Editing a nanobody against demethylmenaquinone methyltransferase

The starting design is a 116-residue nanobody that sets all three binding loops, CDR1 to CDR3, against helices and loops of demethylmenaquinone methyltransferase from Acidobacteriota. All structures and binding effects here are predicted by building and assessing model interfaces, not measured.

Target: MTDQATAYAGPIPAQYDDKLRPMFFEPYARDIVSRMPSTATRVLEVAAGTGIVSRALLRALPPTASLMVTDLQPGMLDVAAAAIGNDPRVEIRQADALSLPFGDAQFVVVCQFGVMLFSDKIAGLREIRRVLTPGGAFLMNTWGSLEDNPVAGSAHEEMARAFPDAPPQFLSIPFGLHDAGVITGFLHHAGFSYVQSAVVECTAESRSAHAAAMGVLCGTPLFTQLQQRGVDDPRRLVDVVAARLAREGGFAPMRLPMKALVFTAQ

Starting design: EVQLQASGGGLVQAGGSLRLSCAASRSIESFILSGWYRQAPGKQRELVASISRRDSKYYPDSVKGRFAISRDNAENTVYLQMNSLKPEDTAVYYCNTISGDYRRFWGQGTQVTVSS

Co-folded model of the target and the binder:
């Protein structure tokens, strides 16, 4: 995705890393890294964001391995670079998944919650297939639906209530690609012949319902969509979402279910 | 809404051929993927062919080389040519499309029966 509807820019990366990383992304980072082949020595991360999987990979990879960390958004990579620090195994590079700046047959590839944001899913997956080492693995995950993920689902519904004539639609994007058959079809058309999938259920835990709401409204491009609707200060809307999340999953901590699909492809 | 009408099933001898058609109620150029699934009694529904908007094609090993998927954008129709049919190809065949918002739509089934 290359338009403003999916851009993680401005103040968004800091809120994403502070609020969404522990609640949404760390449990799935642990899961996806646990699936890495023990023989992986040259790893490419696509759509690395603020480096959540990158850090988990570095804890698991041997000293002789290399990790190429990429994302389309320079602001996300700034946070990732700061969080990773100076690790000699790591190179960080801005890259578009639809046109990866690497030669053929180089990597084992990981992409956590990124494919839903590609503007052309099959084209991006073909680039991943191209750079994949022969016999190597591609690991990816995607969110389940908004119904499966009530932190995001409740936020989405509250935004529709607040803006009935022009409901913000950002959350429909990351939570809109959740059919395993559809995703397997994309992988097949990208040249992957071996595809395995699993449903992974986790608990979305935030230190508070307010932190969870702040993360969703201000740590995603939904923040930009609110500004476009004349909302310069989102605190009122954050409070509305937080109150709902507190009723559903508790005030502090807030706990609600979440669901994702994980794929191993070759 | 997308409505799909599958047709072309029937009874055929082993080694024979059939051509299935799936007519769509709107332009098939808007679909990311279109395909055919089959379901034999007591078995799960399985994919047998898919075609992308850019004309890439996929077949599982069980039908590769025997089945061919194609489309006609002017007629809003997706076809499945089935050659060298075997008794194990006997099933109800369903067409399927995936829209730009990743919603899946199914046609009614058409019975294919391959006698030995």
């Amino acid at each position: 995705m290359t338009d403003q509807a999916t851009a993680y820019a401005g103040p968004i990366p800091a809120q994403y890393d502070d609020k969404l990383r522990p609640m949404f992304f760390e449990p799935y980072a642990r899961d996806i890294v646990s699936r890495m082949p023990s023989t992986a020595t040259r790893v490419l991360e696509v759509a690395a964001g603020t480096g959540i999987v990158s850090r988990a990979l570095l804890r698991a990879l041997p000293p002789t391995a290399s990790l190429m960390v990429t994302d389309l958004q320079p602001g996300m990579l700034d946070v990732a670079a700061a969080a990773i620090g100076n690790d000699p195994r790591v190179e960080i590079r801005q890259a578009d998944a639809l046109s990866l700046p690497f030669g053929d047959a180089q990597f084992v590839v990981v992409c956590q919650f990124g494919v839903m944001l590609f503007s052309d899913k099959i084209a991006g997956l073909r680039e991943i297939r191209r750079v994949l080492t022969p016999g190597g693995a591609f690991l990816m995950n995607t969110w389940g639906s908004l119904e499966d993920n009530p932190v995001a689902g409740s936020a989405h519904e509250e935004m529709a209530r607040a803006f009935p004539d022009a409901p913000p639609q950002f959350l429909s994007i990351p939570f809109g690609l959740h059919d395993a058959g559809v995703i397997t079809g994309f992988l097949h058309h990208a040249g992957f012949s071996y595809v395995q999938s699993a449903v992974v259920e986790c608990t979305a835990e935030s230190r508070s319902a307010h932190a969870a709401a702040m993360g969703v409204l201000c740590g995603t491009p939904l923040f930009t969509q609110l500004q476009q609707r004349g909302v310069d200060d989102p605190r009122r809307l954050v409070d509305v979402v937080a109150a709902r999340l507190a009723r559903e999953g508790g005030f502090a901590p807030m706990r609600l279910p979440m669901k994702a699909l994980v794929f191993t492809a070759q | 809404e997308v409505q799909l009408q599958a047709s072309g099933g029937g009874l055929v001898q082993a080694g024979g051929s059939l051509r299935l058609s799936c007519a769509a109620s709107r332009s098939i150029e808007s679909f990311i993927l279109s395909g055919w699934y089959r379901q034999a009694p007591g078995k799960q529904r399985e994919l047998v062919a898919s075609i992308s908007r850019r004309d890439s094609k996929y077949y599982p090993d069980s039908v590769k080389g025997r089945f061919a998927i194609s489309r006609d954008n002017a007629e809003n129709t997706v076809y499945l040519q089935m050659n060298s049919l075997k008794p194990e190809d006997t099933a109800v065949y369903y067409c399927n499309t995936i829209s730009g918002d990743y919603r899946r739509f199914w046609g009614q089934g058409t019975q294919v029966t391959v006698s030995s």

Numbering is sequential along each chain. The binder's Ile32 and Leu33 rest on target Phe186, while its Leu33, Ser50, Ser56 and Tyr58 surround target His189. In CDR3, Tyr102 hydrogen-bonds to target Lys121, and Arg104 forms a salt bridge with target Asp179.

1. What do Leu33Phe and Tyr58Arg do to the binder? Prediction: The calculation strongly disfavors them. Both original side chains lie against target His189, and the variant has no reliable pose. Extra bulk or a new charge may disturb that packing.

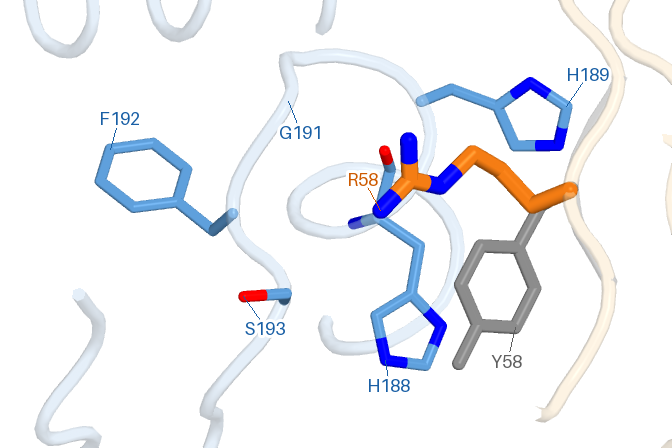
Tyr58Arg overlaid on the earlier pose near target His188 and His189, with the old side chain gray, the new orange and target residues blue. These views use one predicted model apiece and draw its polar contacts as dashes; some don't hold up in repeat predictions, and the text doesn't count them.

2. What about Leu33Lys, Ser50Lys, Tyr58Lys and Tyr102Met? Prediction: The modelled interaction gets much weaker. No convincing placement emerges. Three lysines would crowd positive charge around target His189, and methionine lacks tyrosine's hydroxyl for bonding to target Lys121.

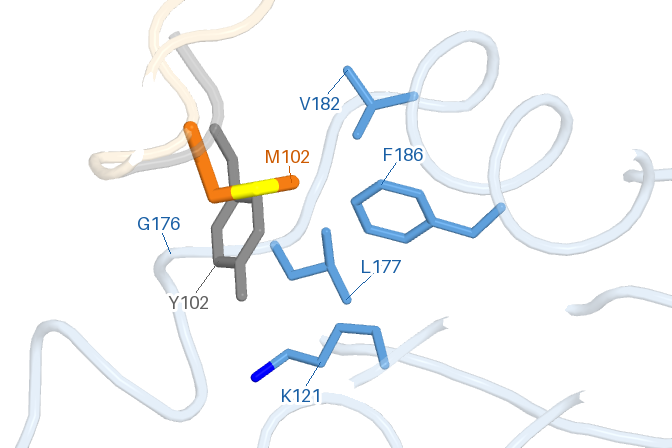
Tyr102Met overlaid on the earlier pose near target Lys121, Leu177 and Phe186.

3. How does Tyr102Asn fare? Prediction: It is predicted to boost binding. Asparagine gives up the ring's contact with target Phe186 but keeps the Lys121 hydrogen bond and adds others to the target backbone at Met116 and Ile173. A compact amide seems to suit this exposed backbone. The pose shifts, pairing binder Arg53 with target Asp120, and this becomes the working design.

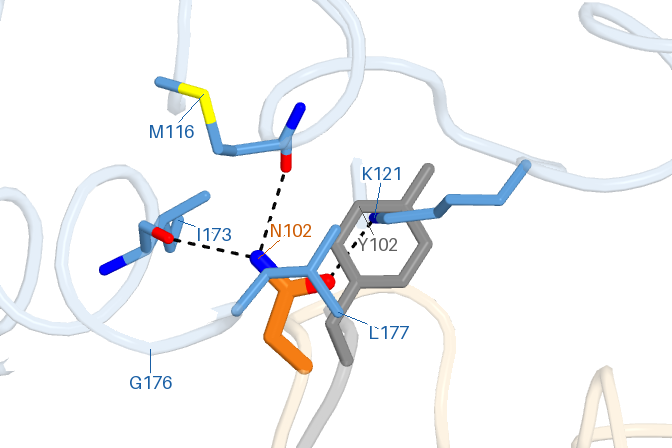
Tyr102Asn near target Met116, Lys121 and Ile173, with the old binder overlaid on the new pose.

4. Does Lys57Thr in CDR2 matter? Prediction: The modelled interaction is essentially unchanged. Either side chain only grazes target His189, which probably explains the indifference. Lys57 stays.

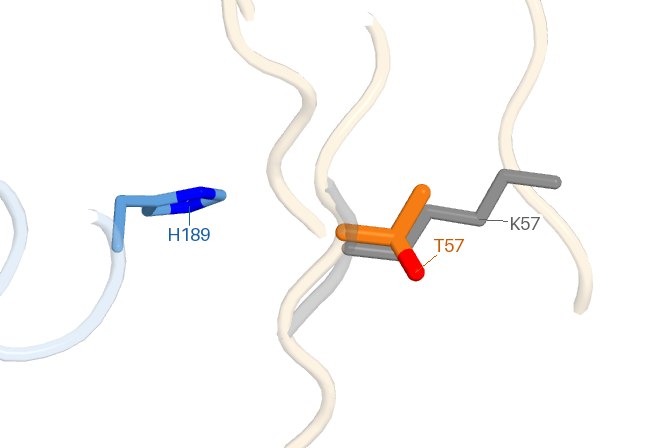
Lys57Thr beside target His189.

5. What follows from Leu33Val and Asp101Glu? Prediction: They are predicted to destabilize the complex greatly. Valine still meets target Phe186 but no longer reaches His189, while glutamate keeps aspartate's contact with target Ile173. Lost reach is a plausible cause, though neither edit is isolated.

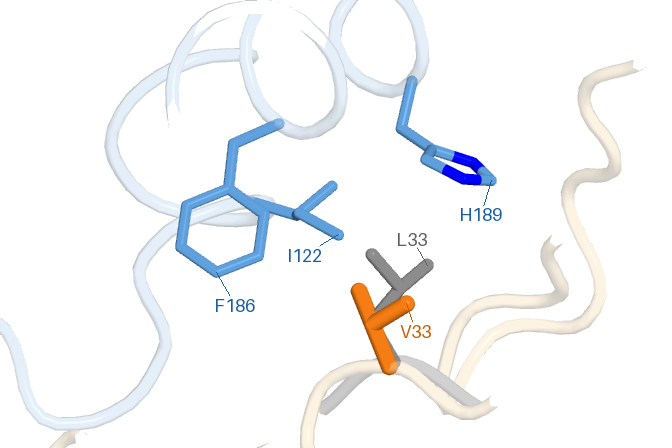
Leu33Val beside target Phe186 and His189.

6. And Asp101Leu in CDR3? Prediction: It is predicted to diminish binding sharply. Both side chains lie against target Ile173, so the contacts do not explain the drop.

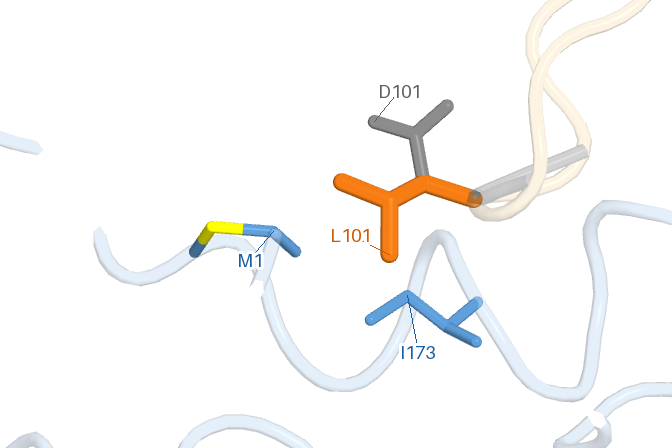
Asp101Leu near target Met1 and Ile173.

7. How do Ile98Phe and Gly100Ile affect CDR3? Prediction: The modelled interaction gets weaker. Phenylalanine adds contacts with target Lys121 and Leu177, but Ile100 trades a backbone hydrogen bond to target Lys121 for contact with Met1. The added nonpolar packing may not repay the lost bond.

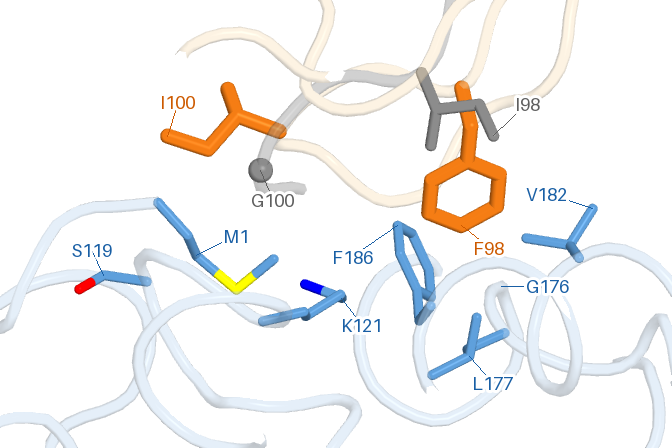
Ile98Phe and Gly100Ile among target Met1, Lys121, Leu177 and Phe186.

8. What happens with Ser50Met and Asp101Glu? Prediction: The pair is heavily disfavored by the calculation. The binder cannot be placed with confidence. Methionine removes the hydroxyl available to target His189, though Asp101Glu, shared with design 5, could also be responsible.

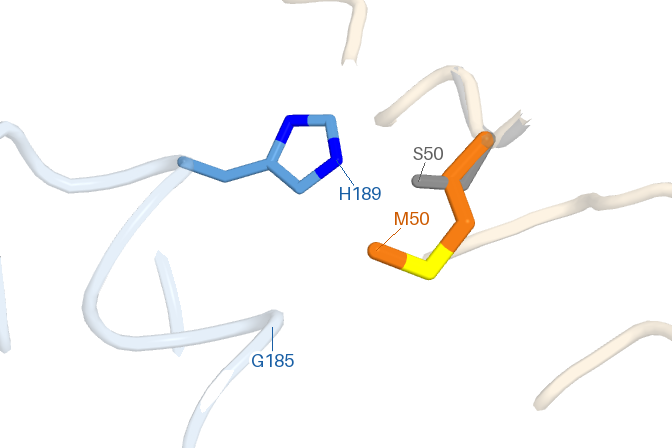
Ser50Met overlaid on the earlier pose near target Gly185 and His189.

9. What about Ser52Leu with Asp101Leu? Prediction: They are predicted to destabilize the complex severely. Ser52 sits lightly against target Ile122, Arg126 and His189, and the variant's pose is uncertain. Leucine may not fit there, but Asp101Leu alone already causes a large predicted loss.

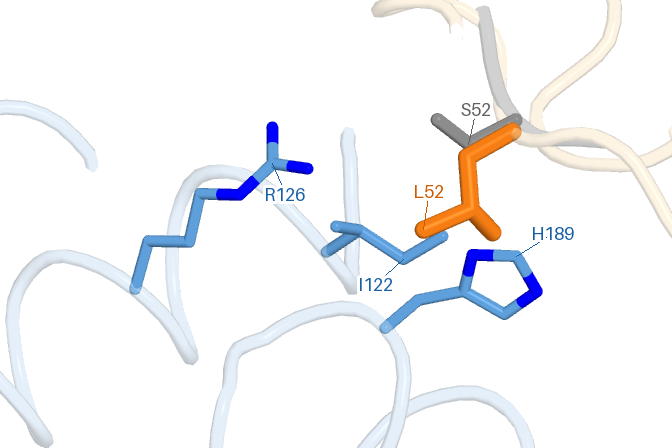
Ser52Leu overlaid on the earlier pose near target Ile122, Arg126 and His189.

10. How do Leu33Met and Ser50Gly fare? Prediction: The modelled interaction gets far weaker. No dependable pose results. Both positions normally meet target His189, so a more flexible side chain and a missing hydroxyl may loosen the same patch.

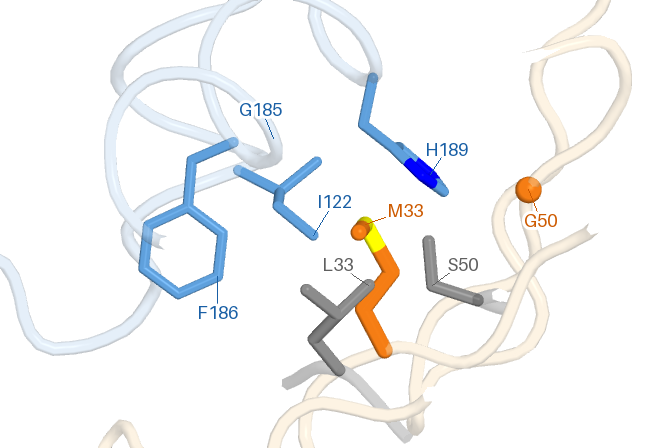
Leu33Met and Ser50Gly near target Phe186 and His189.

11. What do Gly100Glu and Asp101Leu bring? Prediction: They are predicted to diminish binding greatly. Without a trustworthy pose, the fate of Gly100's backbone bond to target Lys121 is unknown, and Asp101Leu could account for the loss.

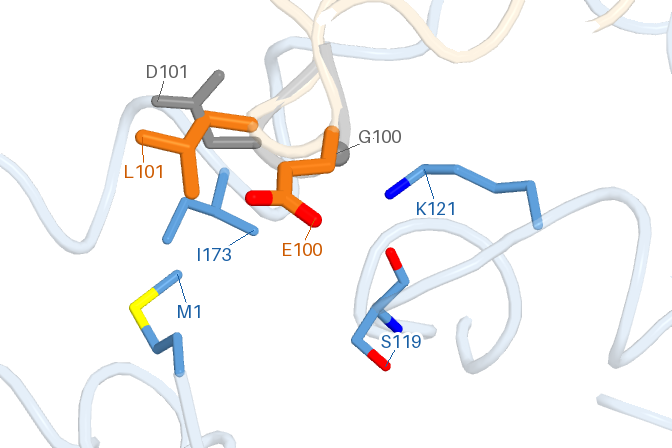
Gly100Glu and Asp101Leu near target Lys121 and Ile173.

12. What does the charge reversal Arg104Glu do? Prediction: The calculation strongly disfavors it. Glutamate hydrogen-bonds to the target backbone at His178 and Asp179, but the salt bridge with Asp179 gives way to neighboring negative charges. Binder Arg53 also loses its bridge to target Asp120. These costs likely outweigh the new bonds.

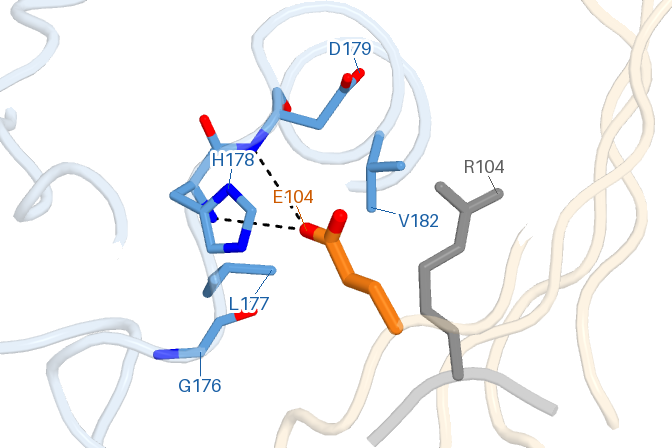
Arg104Glu beside target His178 and Asp179.

13. How about Ser52Tyr and Ser56Ala in CDR2? Prediction: The modelled interaction gets much weaker. The binder finds no clear placement. Alanine lacks the hydroxyl Ser56 offers target Arg126 and His189, and tyrosine may crowd the same area.

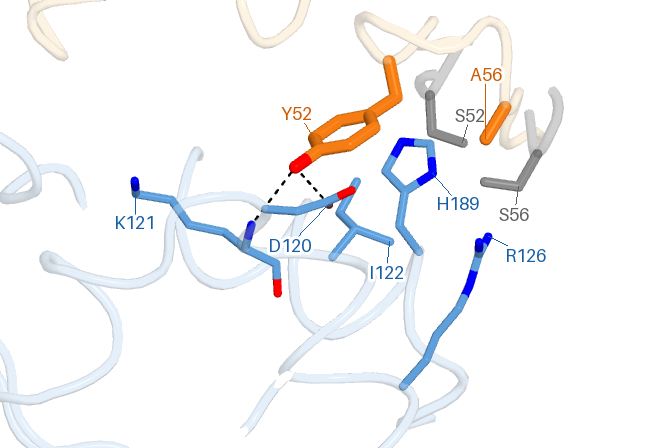
Ser52Tyr and Ser56Ala near target Arg126 and His189.

14. What comes of Ile32Gln, Ser99Thr, Gly100Ser and Asp101Leu? Prediction: Together they are predicted to stabilize the complex. Gln32 keeps contact with target Phe186 and adds hydrogen bonds to the target backbone at Ser119 and Lys121, while binder Arg54 pairs with target Asp120. Ser100 retains the backbone bond to target Lys121, and Thr99 makes no lasting contact. The new polar contacts may offset Asp101Leu, though no single edit can be credited. All four enter the working design.

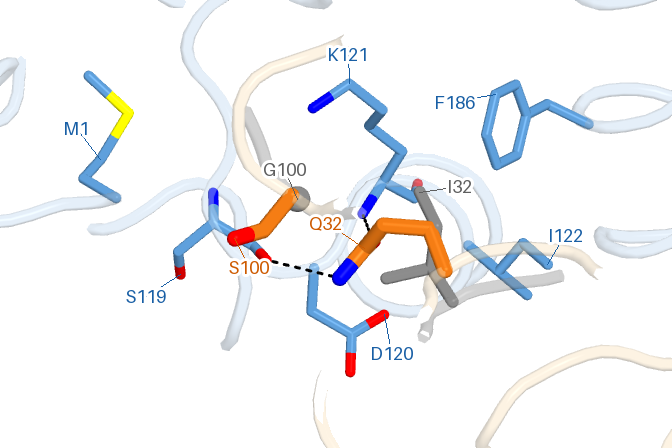
Ile32Gln and Gly100Ser near target Ser119, Lys121 and Phe186.

15. What about Ser56Asp with Arg104Glu? Prediction: The pair is favored by the calculation. Asp56 exchanges hydrogen bonds to target Arg126 and His189 for a salt bridge with Arg126. Glu104 again sits near target Asp179, but the binder's framework Arg45 now pairs with that aspartate, and its Tyr37 meets target Gly181. These gains may explain the contrast with design 12, although the surrounding sequence also differs. Both edits are kept.

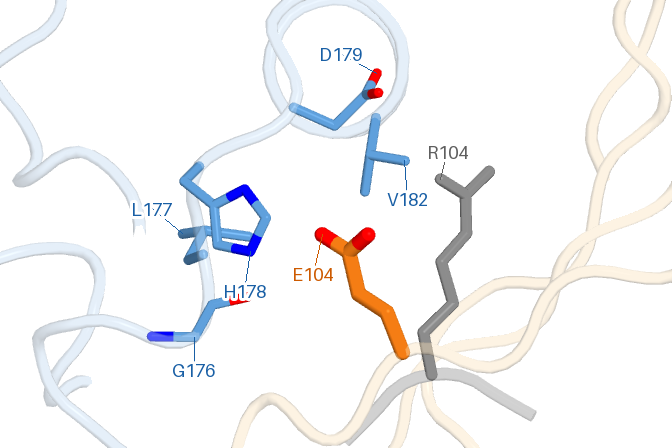
Arg104Glu near target Asp179 and Val182.

16. How do Arg53Lys, Tyr58Thr, Asn96Lys and Glu104Asn fare? Prediction: They are predicted to diminish binding steeply. Lys53 loses the bridge to target Asp120, and Thr58 loses tyrosine's hydrogen bond and packing with target His188. Lys96 pairs with target Asp179 and Asn104 bonds to the target backbone at Gly176, but the two framework contacts just gained disappear. The new contacts apparently fail to compensate.

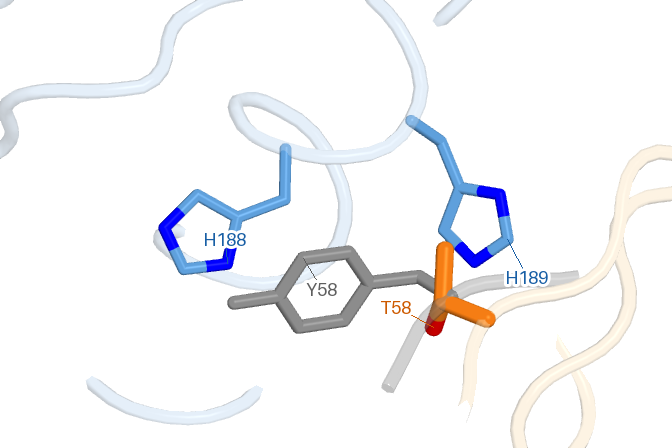
Tyr58Thr beside target His188 and His189.

17. What do Gln32Ser and Arg53Ser do? Prediction: The modelled interaction gets stronger. Ser32 still touches target Phe186 but drops glutamine's bonds to the target backbone, and Ser53 gives up the bridge to target Asp120. The contacts do not explain the gain. Both edits join the working design.

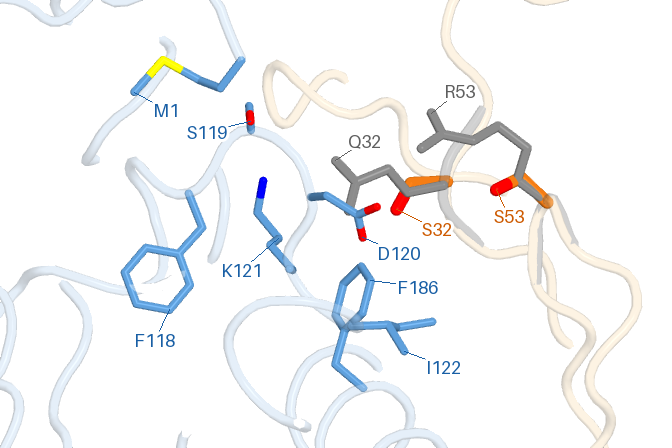
Gln32Ser and Arg53Ser near target Ser119, Asp120 and Phe186.

Design 17 is the best overall, predicted to bind far better than the start. It carries Ile32Ser, Arg53Ser, Ser56Asp, Ser99Thr, Gly100Ser, Asp101Leu, Tyr102Asn and Arg104Glu.

Final design: EVQLQASGGGLVQAGGSLRLSCAASRSIESFSLSGWYRQAPGKQRELVASISSRDDKYYPDSVKGRFAISRDNAENTVYLQMNSLKPEDTAVYYCNTITSLNREFWGQGTQVTVSS

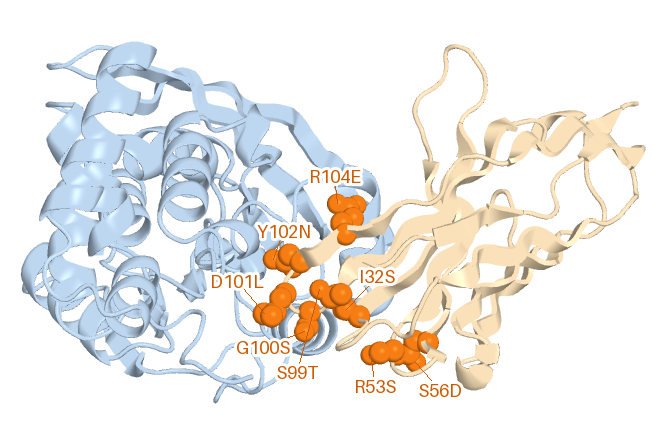
The final complex, with the target pale blue, the binder pale orange and side chains that differ from the start as orange spheres.

Against this target, the predictions favor keeping binder Leu33, Ser50 and Tyr58: a nonpolar side chain, a small hydroxyl and an aromatic ring on the target helix bearing Phe186, His188 and His189. Every design that alters them fares much worse, though always with several edits at once. In CDR3, they favor Ile98 against target Val182 and Phe186, a small residue at 100 whose backbone reaches target Lys121, and a short amide at 102, the only gain traced to a single edit.

Around that core, the favored design pairs opposite charges: binder Arg54 with target Asp120, binder Asp56 with target Arg126, and binder Arg45 with target Asp179. The predictions argue against bulky residues at binder positions 50, 52 and 100, on the evidence of combined edits only. They also argue against making Asp101Leu or Arg104Glu alone, since each is favored only in the company of other changes.